The target was a CheW-like domain-containing protein from Ammoniphilus, and the sequence used may represent a single domain of it. Its binding site combined a stretch of loop with neighboring strands and a helix near the C-terminus.

Target sequence: MEQTQSVELDQELLKIVTFQVNDEEYGTNISLVNSIEKIMEITRVPNVSEYIVGVMNLRGNVIPIVDLRKRFGLPAKEFDDETRIIVLQLKEIEVGIVVDSCSSVVDINKGDIEPPPTVSGDVDTSFILGAVKIDRRLIILLDMEETIKNV

The starting binder was a nanobody with this sequence: QVQLQESGGGLVAAGGSLRLSCAASGNISNIVVMGWYRQAPGKERELVASILTVLLVHYADSVKGRFTISRDNAKNTVYLAMASLKPEDTAVYYCAAVKVRFDSNGNLLRDPYIYWGQGTQVTVSS

A model of the two together, with the target as the first chain:
Amino acid sequence: MEQTQSVELDQELLKIVTFQVNDEEYGTNISLVNSIEKIMEITRVPNVSEYIVGVMNLRGNVIPIVDLRKRFGLPAKEFDDETRIIVLQLKEIEVGIVVDSCSSVVDINKGDIEPPPTVSGDVDTSFILGAVKIDRRLIILLDMEETIKNV
Amino acid sequence: QVQLQESGGGLVAAGGSLRLSCAASGNISNIVVMGWYRQAPGKERELVASILTVLLVHYADSVKGRFTISRDNAKNTVYLAMASLKPEDTAVYYCAAVKVRFDSNGNLLRDPYIYWGQGTQVTVSS
């Protein structure tokens, strides 16, 4: 109930990068983001999961590229001027995710994170850390490791 | 110019386990995917498992939960741990490696190369 010991409240702020997939807004911890790139040439590789687009050369590093629409079981979308690749550092793994667009960087309070809502497509609730409302926007927070991981 | 050597096959009783290994040698730079295929008598060769990174693995539905692929980049070796083996897993298992190439400007060339091992027999008795 009430914190009677401390004059200062514990505040756990989280800075997130937000992005759009199929008109829904998602977010991930900015600490995981190495860079955000425009679409560049991606080389297909055979016999990988269907949501793997291929690999790309980013400044001398060959990194795998995941199509989030396909990962979520959503209809394919042709890449356009708004399409972005968010390059993530997940421990020792560097991976790019294709998103429809990148929206913003926002600060949230971890205490404002609510249980996950129903989302469109085949988004497994195990991918979702929760949701937060900011400025009348609903942002669905993703566990990127679980989202990328193939079982 | 890439040589793949499989090991670890053999005869095992149903419910048993085996661990396959595949070591890559030669011109191994830019191998981006390693994996295992199998071919049972009278059937087409099929993908069993593949790995790009520890998080980006793929399994055939028939082996999910029973097989685990892993890769040791320092040794250029891929492993397939097979548990709860069934007679239907009987096949020749082939290691495969996918290699990408760059042109002199650093652009990825089209059509990655696929290299194959000679295969190792796995036989699961009832």

Both chains are numbered sequentially, without an antibody numbering scheme. Every structure and binding outcome here came from computational prediction, and none was measured. Each step altered the best design so far, called the template, and substitution positions always refer to the binder.

The first step changed S to L at position 50 in CDR2 and L to Y at position 108 in CDR3. S50 had hydrogen bonded to the backbone of target N47, and L108 had rested against target T43, V55, M56 and N57. The pair was predicted to destabilize the complex severely and was discarded. No reliable binding arrangement emerged. Leucine cannot replace serine's hydrogen bond and tyrosine needs more room than leucine, so either could have been responsible.

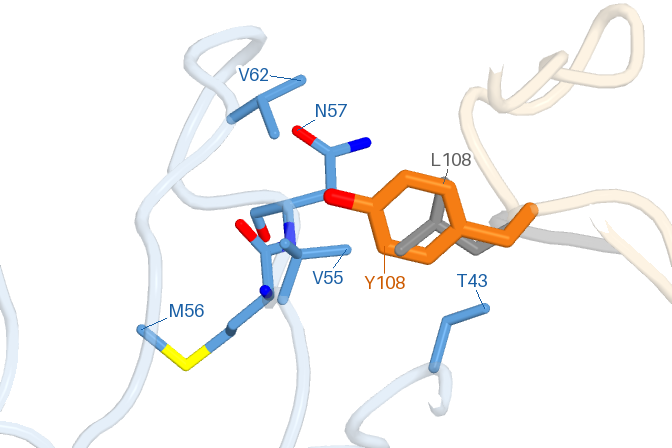
L to Y at position 108 near target T43, V55, M56 and N57, with the old side chain gray, the new one orange and target residues blue. Dashes in these pictures mark polar contacts in a single prediction; a bond that most other predictions lack is treated as absent in the text.

Step 2 combined V to I at position 33 in CDR1, L to I at position 56 in CDR2 and G to S at position 106 in CDR3. V33 had touched target V45 and V48, L56 had sat among target I52, P64 and I148, and the G106 backbone had hydrogen bonded to target N57. The variant was predicted to be a looser partner, so the template stood. Its placement was too uncertain to reveal which substitution mattered.

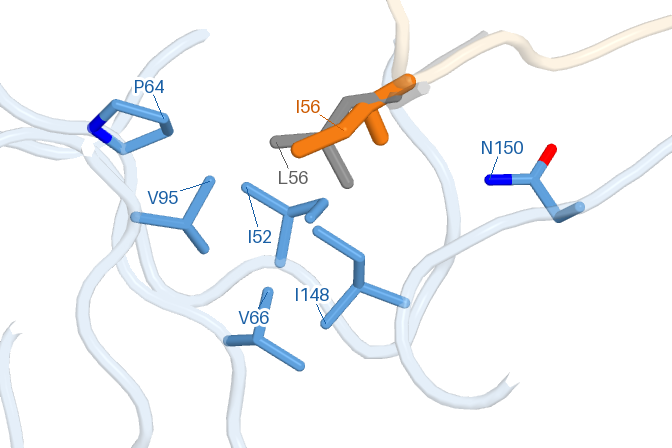
L to I at position 56 near target I52, P64, V66 and I148.

Step 3 changed H to L at position 58 in CDR2. The histidine had contacted target V48 and S49, hydrogen bonding to the latter. Predicted affinity went up, and this design became the template. Leucine kept both neighbors without the hydrogen bond, suggesting that a nonpolar surface beside target V48 was worth more than the polar link.

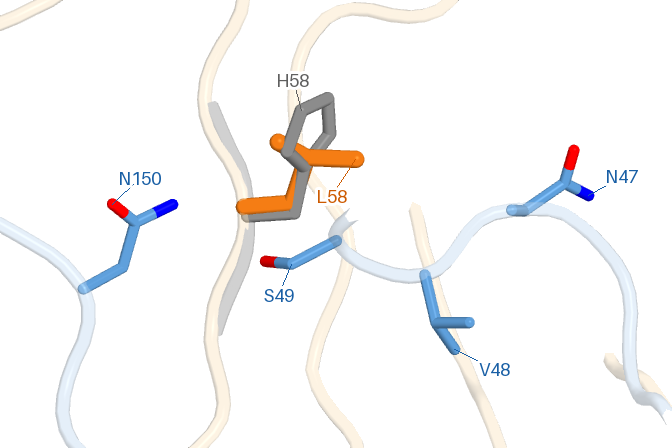
H to L at position 58 near target N47, V48 and S49.

Step 4 examined V to T at position 33 with F to T at position 102 in CDR3. V33 had lain against target V45 and V48, and F102 against target N57 and V62. Modelled binding was essentially unaffected, and the template was retained. T33 only grazed target P46 and V48, T102 found no consistent partner, and binder L58 lost touch with target S49. These contacts apparently contributed little.

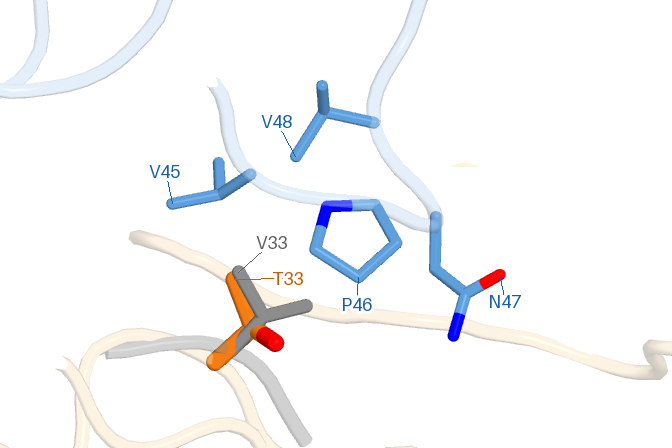
V to T at position 33 near target V45, P46, N47 and V48.

Step 5 changed V to I at position 57 in CDR2, where the backbone had hydrogen bonded to target N150. The predicted stability of the complex stayed about level, and valine was kept. Isoleucine made the same bond, as might be expected of a main-chain interaction.

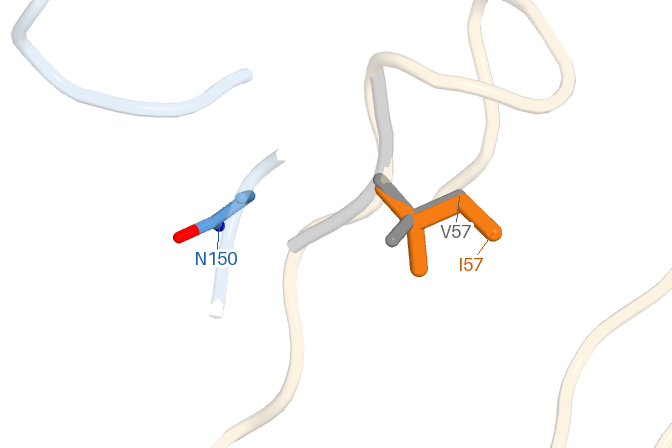
V to I at position 57 beside target N150.

Step 6 brought together L to N at position 55 in CDR2, L to I at position 56 and L to Y at position 108. L55 had covered target L90, I93, E145, I148 and K149; L56 had touched target I52, P64, V66 and I148; and L108 had spanned target T43, V55, M56 and N57. The model gave the target a looser partner, which was set aside. N55 made no lasting contact, I56 shifted to target Y51, I52 and I148, and Y108 retained only target T43. Binder T53 also left target I93, although binder V32, L52 and V54 gained contacts. Reduced hydrophobic packing probably explained the decline, but no single substitution could be blamed.

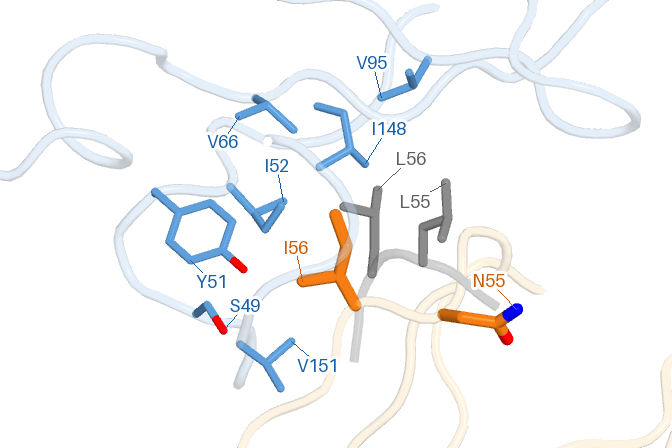
L to N at position 55 and L to I at position 56 near target Y51, I52, V66 and I148.

Step 7 changed I to L at position 114 in CDR3, which had leaned on target P46. Predicted affinity was flat, and the template stayed. Leucine merely brushed target N47, implying that the original contact was dispensable.

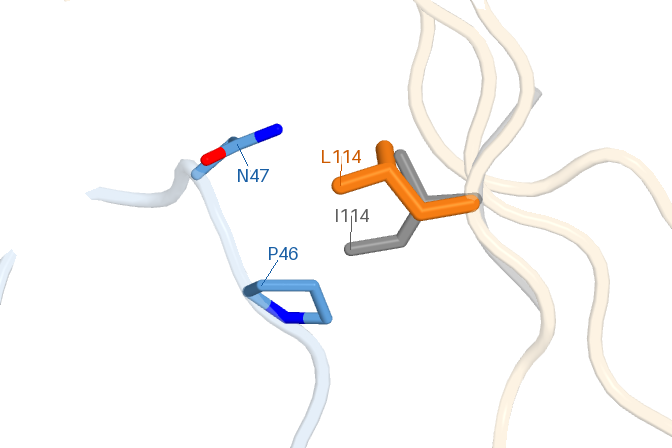
I to L at position 114 near target P46 and N47.

Step 8 examined N to L at position 30 in CDR1, L to K at position 56 and L to A at position 109 in CDR3. N30 had skimmed target V62 and L109 target T43, whereas L56 had nestled among target I52, P64, V66 and I148. Computed binding was greatly diminished, and the set was dropped. No dependable complex was obtained. A charged lysine on a hydrophobic patch was the likeliest cause, though it was not tested alone.

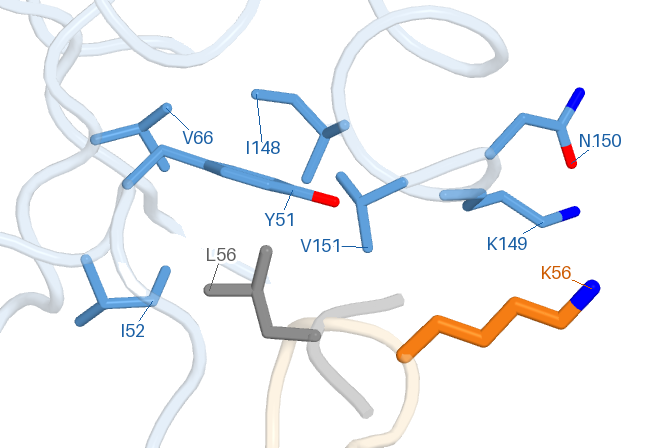
L to K at position 56 near target Y51, I52, V66 and I148.

Step 9 paired S to L at position 50 with L to M at position 109. S50 had bonded to the backbone of target N47, while L109 had only lightly touched target T43. The pair was predicted to destabilize the complex sharply and was not adopted. Again the binder could not be placed with confidence. As in step 1, suspicion fell on replacing a small hydrogen-bonding serine with a bulkier nonpolar residue.

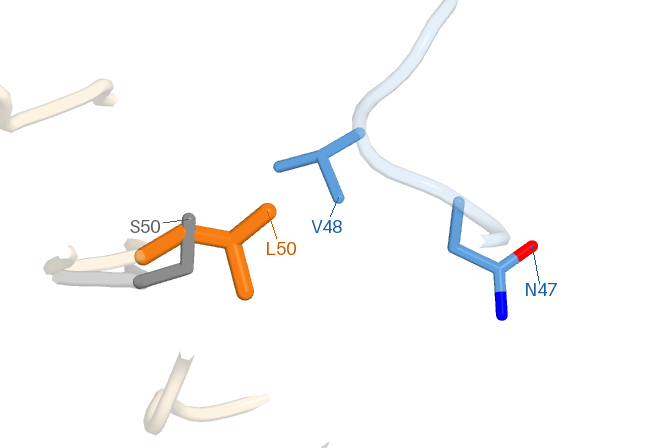
S to L at position 50 near target N47 and V48.

Step 10 changed V to E at position 54 in CDR2, where valine had touched target I93. The result was predicted to be a tighter partner and became the template. Glutamate still lay against target I93, which its methylene groups could do while leaving the charge exposed to water. The contacts did not explain the gain.

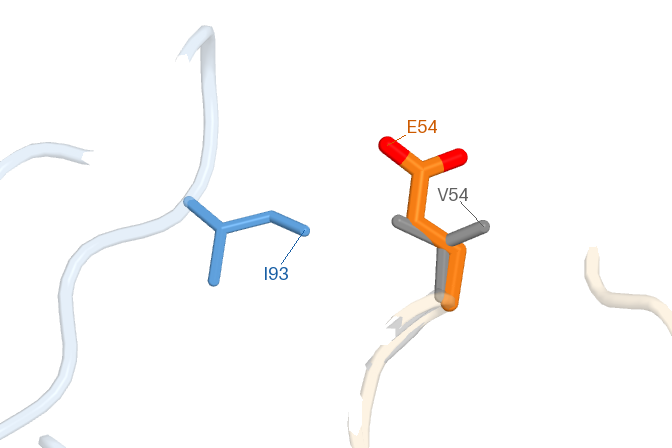
V to E at position 54 beside target I93.

Step 11 combined T to N at position 53 in CDR2 with R to P at position 110 in CDR3. T53 had rested on target I93, and R110 had grazed target T43 and R44. Predicted affinity rose, and both substitutions were carried forward. N53 stayed on target I93 and P110 brushed target T43, while binder L52 gained contact with target V48 and binder P112 with target V45. Proline may have stiffened the loop or relieved repulsion from target R44, but its share could not be separated from asparagine's.

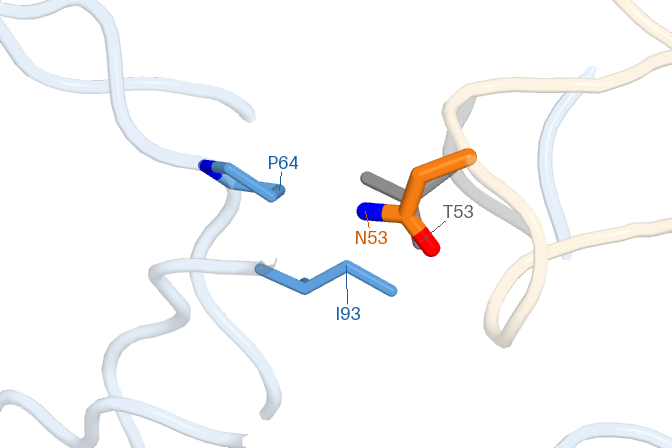
T to N at position 53 near target P64 and I93.

Step 12 examined L to M at position 52 in CDR2, with S to G at position 104 and P to V at position 112 in CDR3. L52 had touched target V48 and P112 target V45, while S104 had no regular partner. Modelled binding was enhanced, and all three entered the template. M52 reached both target V48 and P64, V112 settled on target P46, and G104 remained uninvolved. The backbone of binder L109 also gained a hydrogen bond to target T43. Methionine's flexible reach and a reseated CDR3 were both plausible contributors.

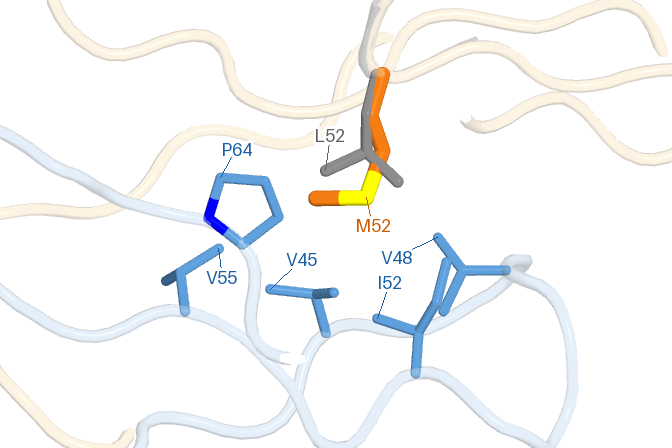
L to M at position 52 near target V45, V48, I52, V55 and P64.

Step 13 changed N to H at position 53 and V to T at position 57. N53 had contacted target I93, and the V57 backbone had bonded to target N150. The combination was predicted to destabilize the complex and was discarded. T57 kept the bond and H53 touched target P64 as well as I93, but binder V33 lost target V45 and binder E54 lost target I93. The larger ring may have displaced its neighbors, although threonine could not be excluded as a cause.

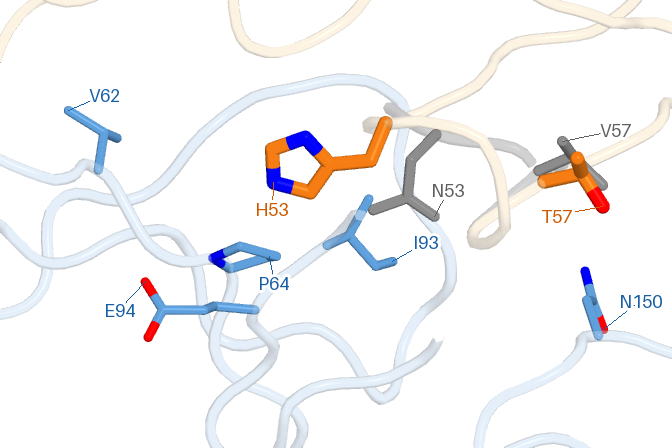
N to H at position 53 and V to T at position 57 near target P64, I93 and N150.

Step 14 changed L to M at position 109, whose backbone had bonded to target T43. The model showed an essentially unchanged partner, so leucine remained. Methionine preserved the bond. This tolerance, though seen on a later template, pointed to position 50 as the source of the loss in step 9.

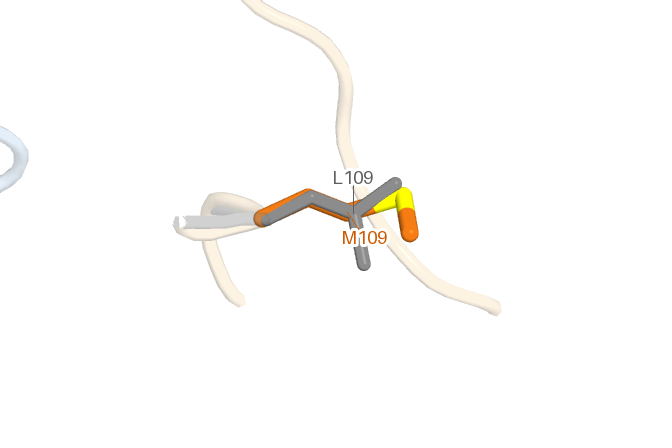
L to M at position 109, with no target residue near enough to be drawn.

Step 15 combined V to I at position 32 in CDR1, N to W at position 53 and F to M at position 102. V32 had touched target V55, N53 target I93, and F102 target N57 and V62. Predicted affinity went down, and the template stood. I32 added target V45, W53 spread across target V55, V62, I63, P64 and I93, and M102 only skimmed target V62. Meanwhile binder V33, M52 and E54 lost target V45, V48 and I93, respectively. The resemblance to step 13 suggested that a ring at position 53 gained contacts at its neighbors' expense.

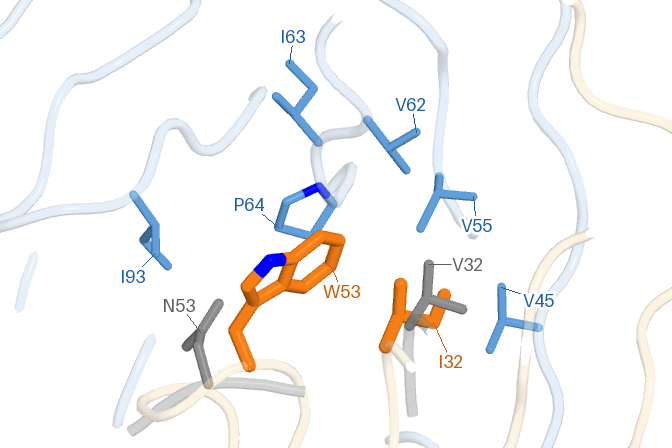
V to I at position 32 and N to W at position 53 near target V45, V55, V62, P64 and I93.

Step 16 examined F to M at position 102 alone, where phenylalanine had lain against target N57 and V62. Computed binding hardly moved, and phenylalanine was retained. Methionine kept only target N57. Together with step 4, this implied that the aromatic ring was optional and that the loss in step 15 arose at position 32 or 53.

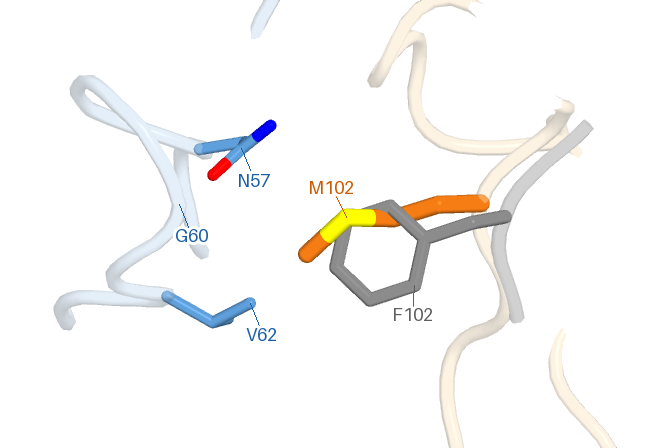
F to M at position 102 near target N57, G60 and V62.

Step 17 changed L to A at position 56, where leucine had sat among target I52, P64 and I148. The substitution was predicted to destabilize the complex and was rejected. Alanine touched only target V151, and new contacts from binder L55 to target I148 and from the binder V57 backbone to that of target V151 did not compensate. A methyl group was probably too small to cover the hydrophobic patch.

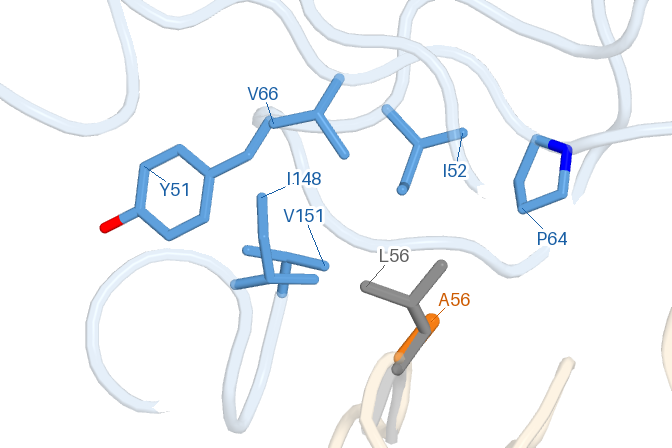
L to A at position 56 near target I52, P64, V66, I148 and V151.

The best design was that of step 12, which had a confidently modelled interface and was predicted to bind far better than the starting nanobody. It carried M52, N53, E54, L58, G104, P110 and V112.

Its sequence was: QVQLQESGGGLVAAGGSLRLSCAASGNISNIVVMGWYRQAPGKERELVASIMNELLVLYADSVKGRFTISRDNAKNTVYLAMASLKPEDTAVYYCAAVKVRFDGNGNLLPDVYIYWGQGTQVTVSS

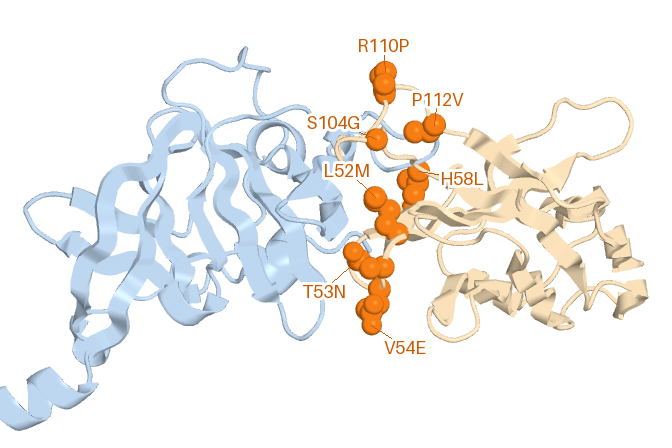
The final complex, with the target pale blue, the binder pale orange and side chains that differ from the start shown as orange spheres.

The predictions favored an interface centered on CDR2. Binder L56 covered target I52, P64 and I148, and every variant that made it shorter, differently branched or charged fared worse, although only alanine was tested alone. Nonpolar L55, M52 and L58 extended that surface, and the backbone at positions 55 and 57 bonded to target N150. Target N47 was met by hydrogen bonds from binder S50 and framework Y37, the latter never varied. Beside target I93, the preferred design had a compact asparagine at position 53 and glutamate at position 54. In CDR3, L108 lay across target T43, V55, M56 and N57, while positions 102, 109 and 114 tolerated substitution. The models argued against shrinking L56 and, less directly, against leucine at position 50, rings at position 53, asparagine at position 55 and tyrosine at position 108.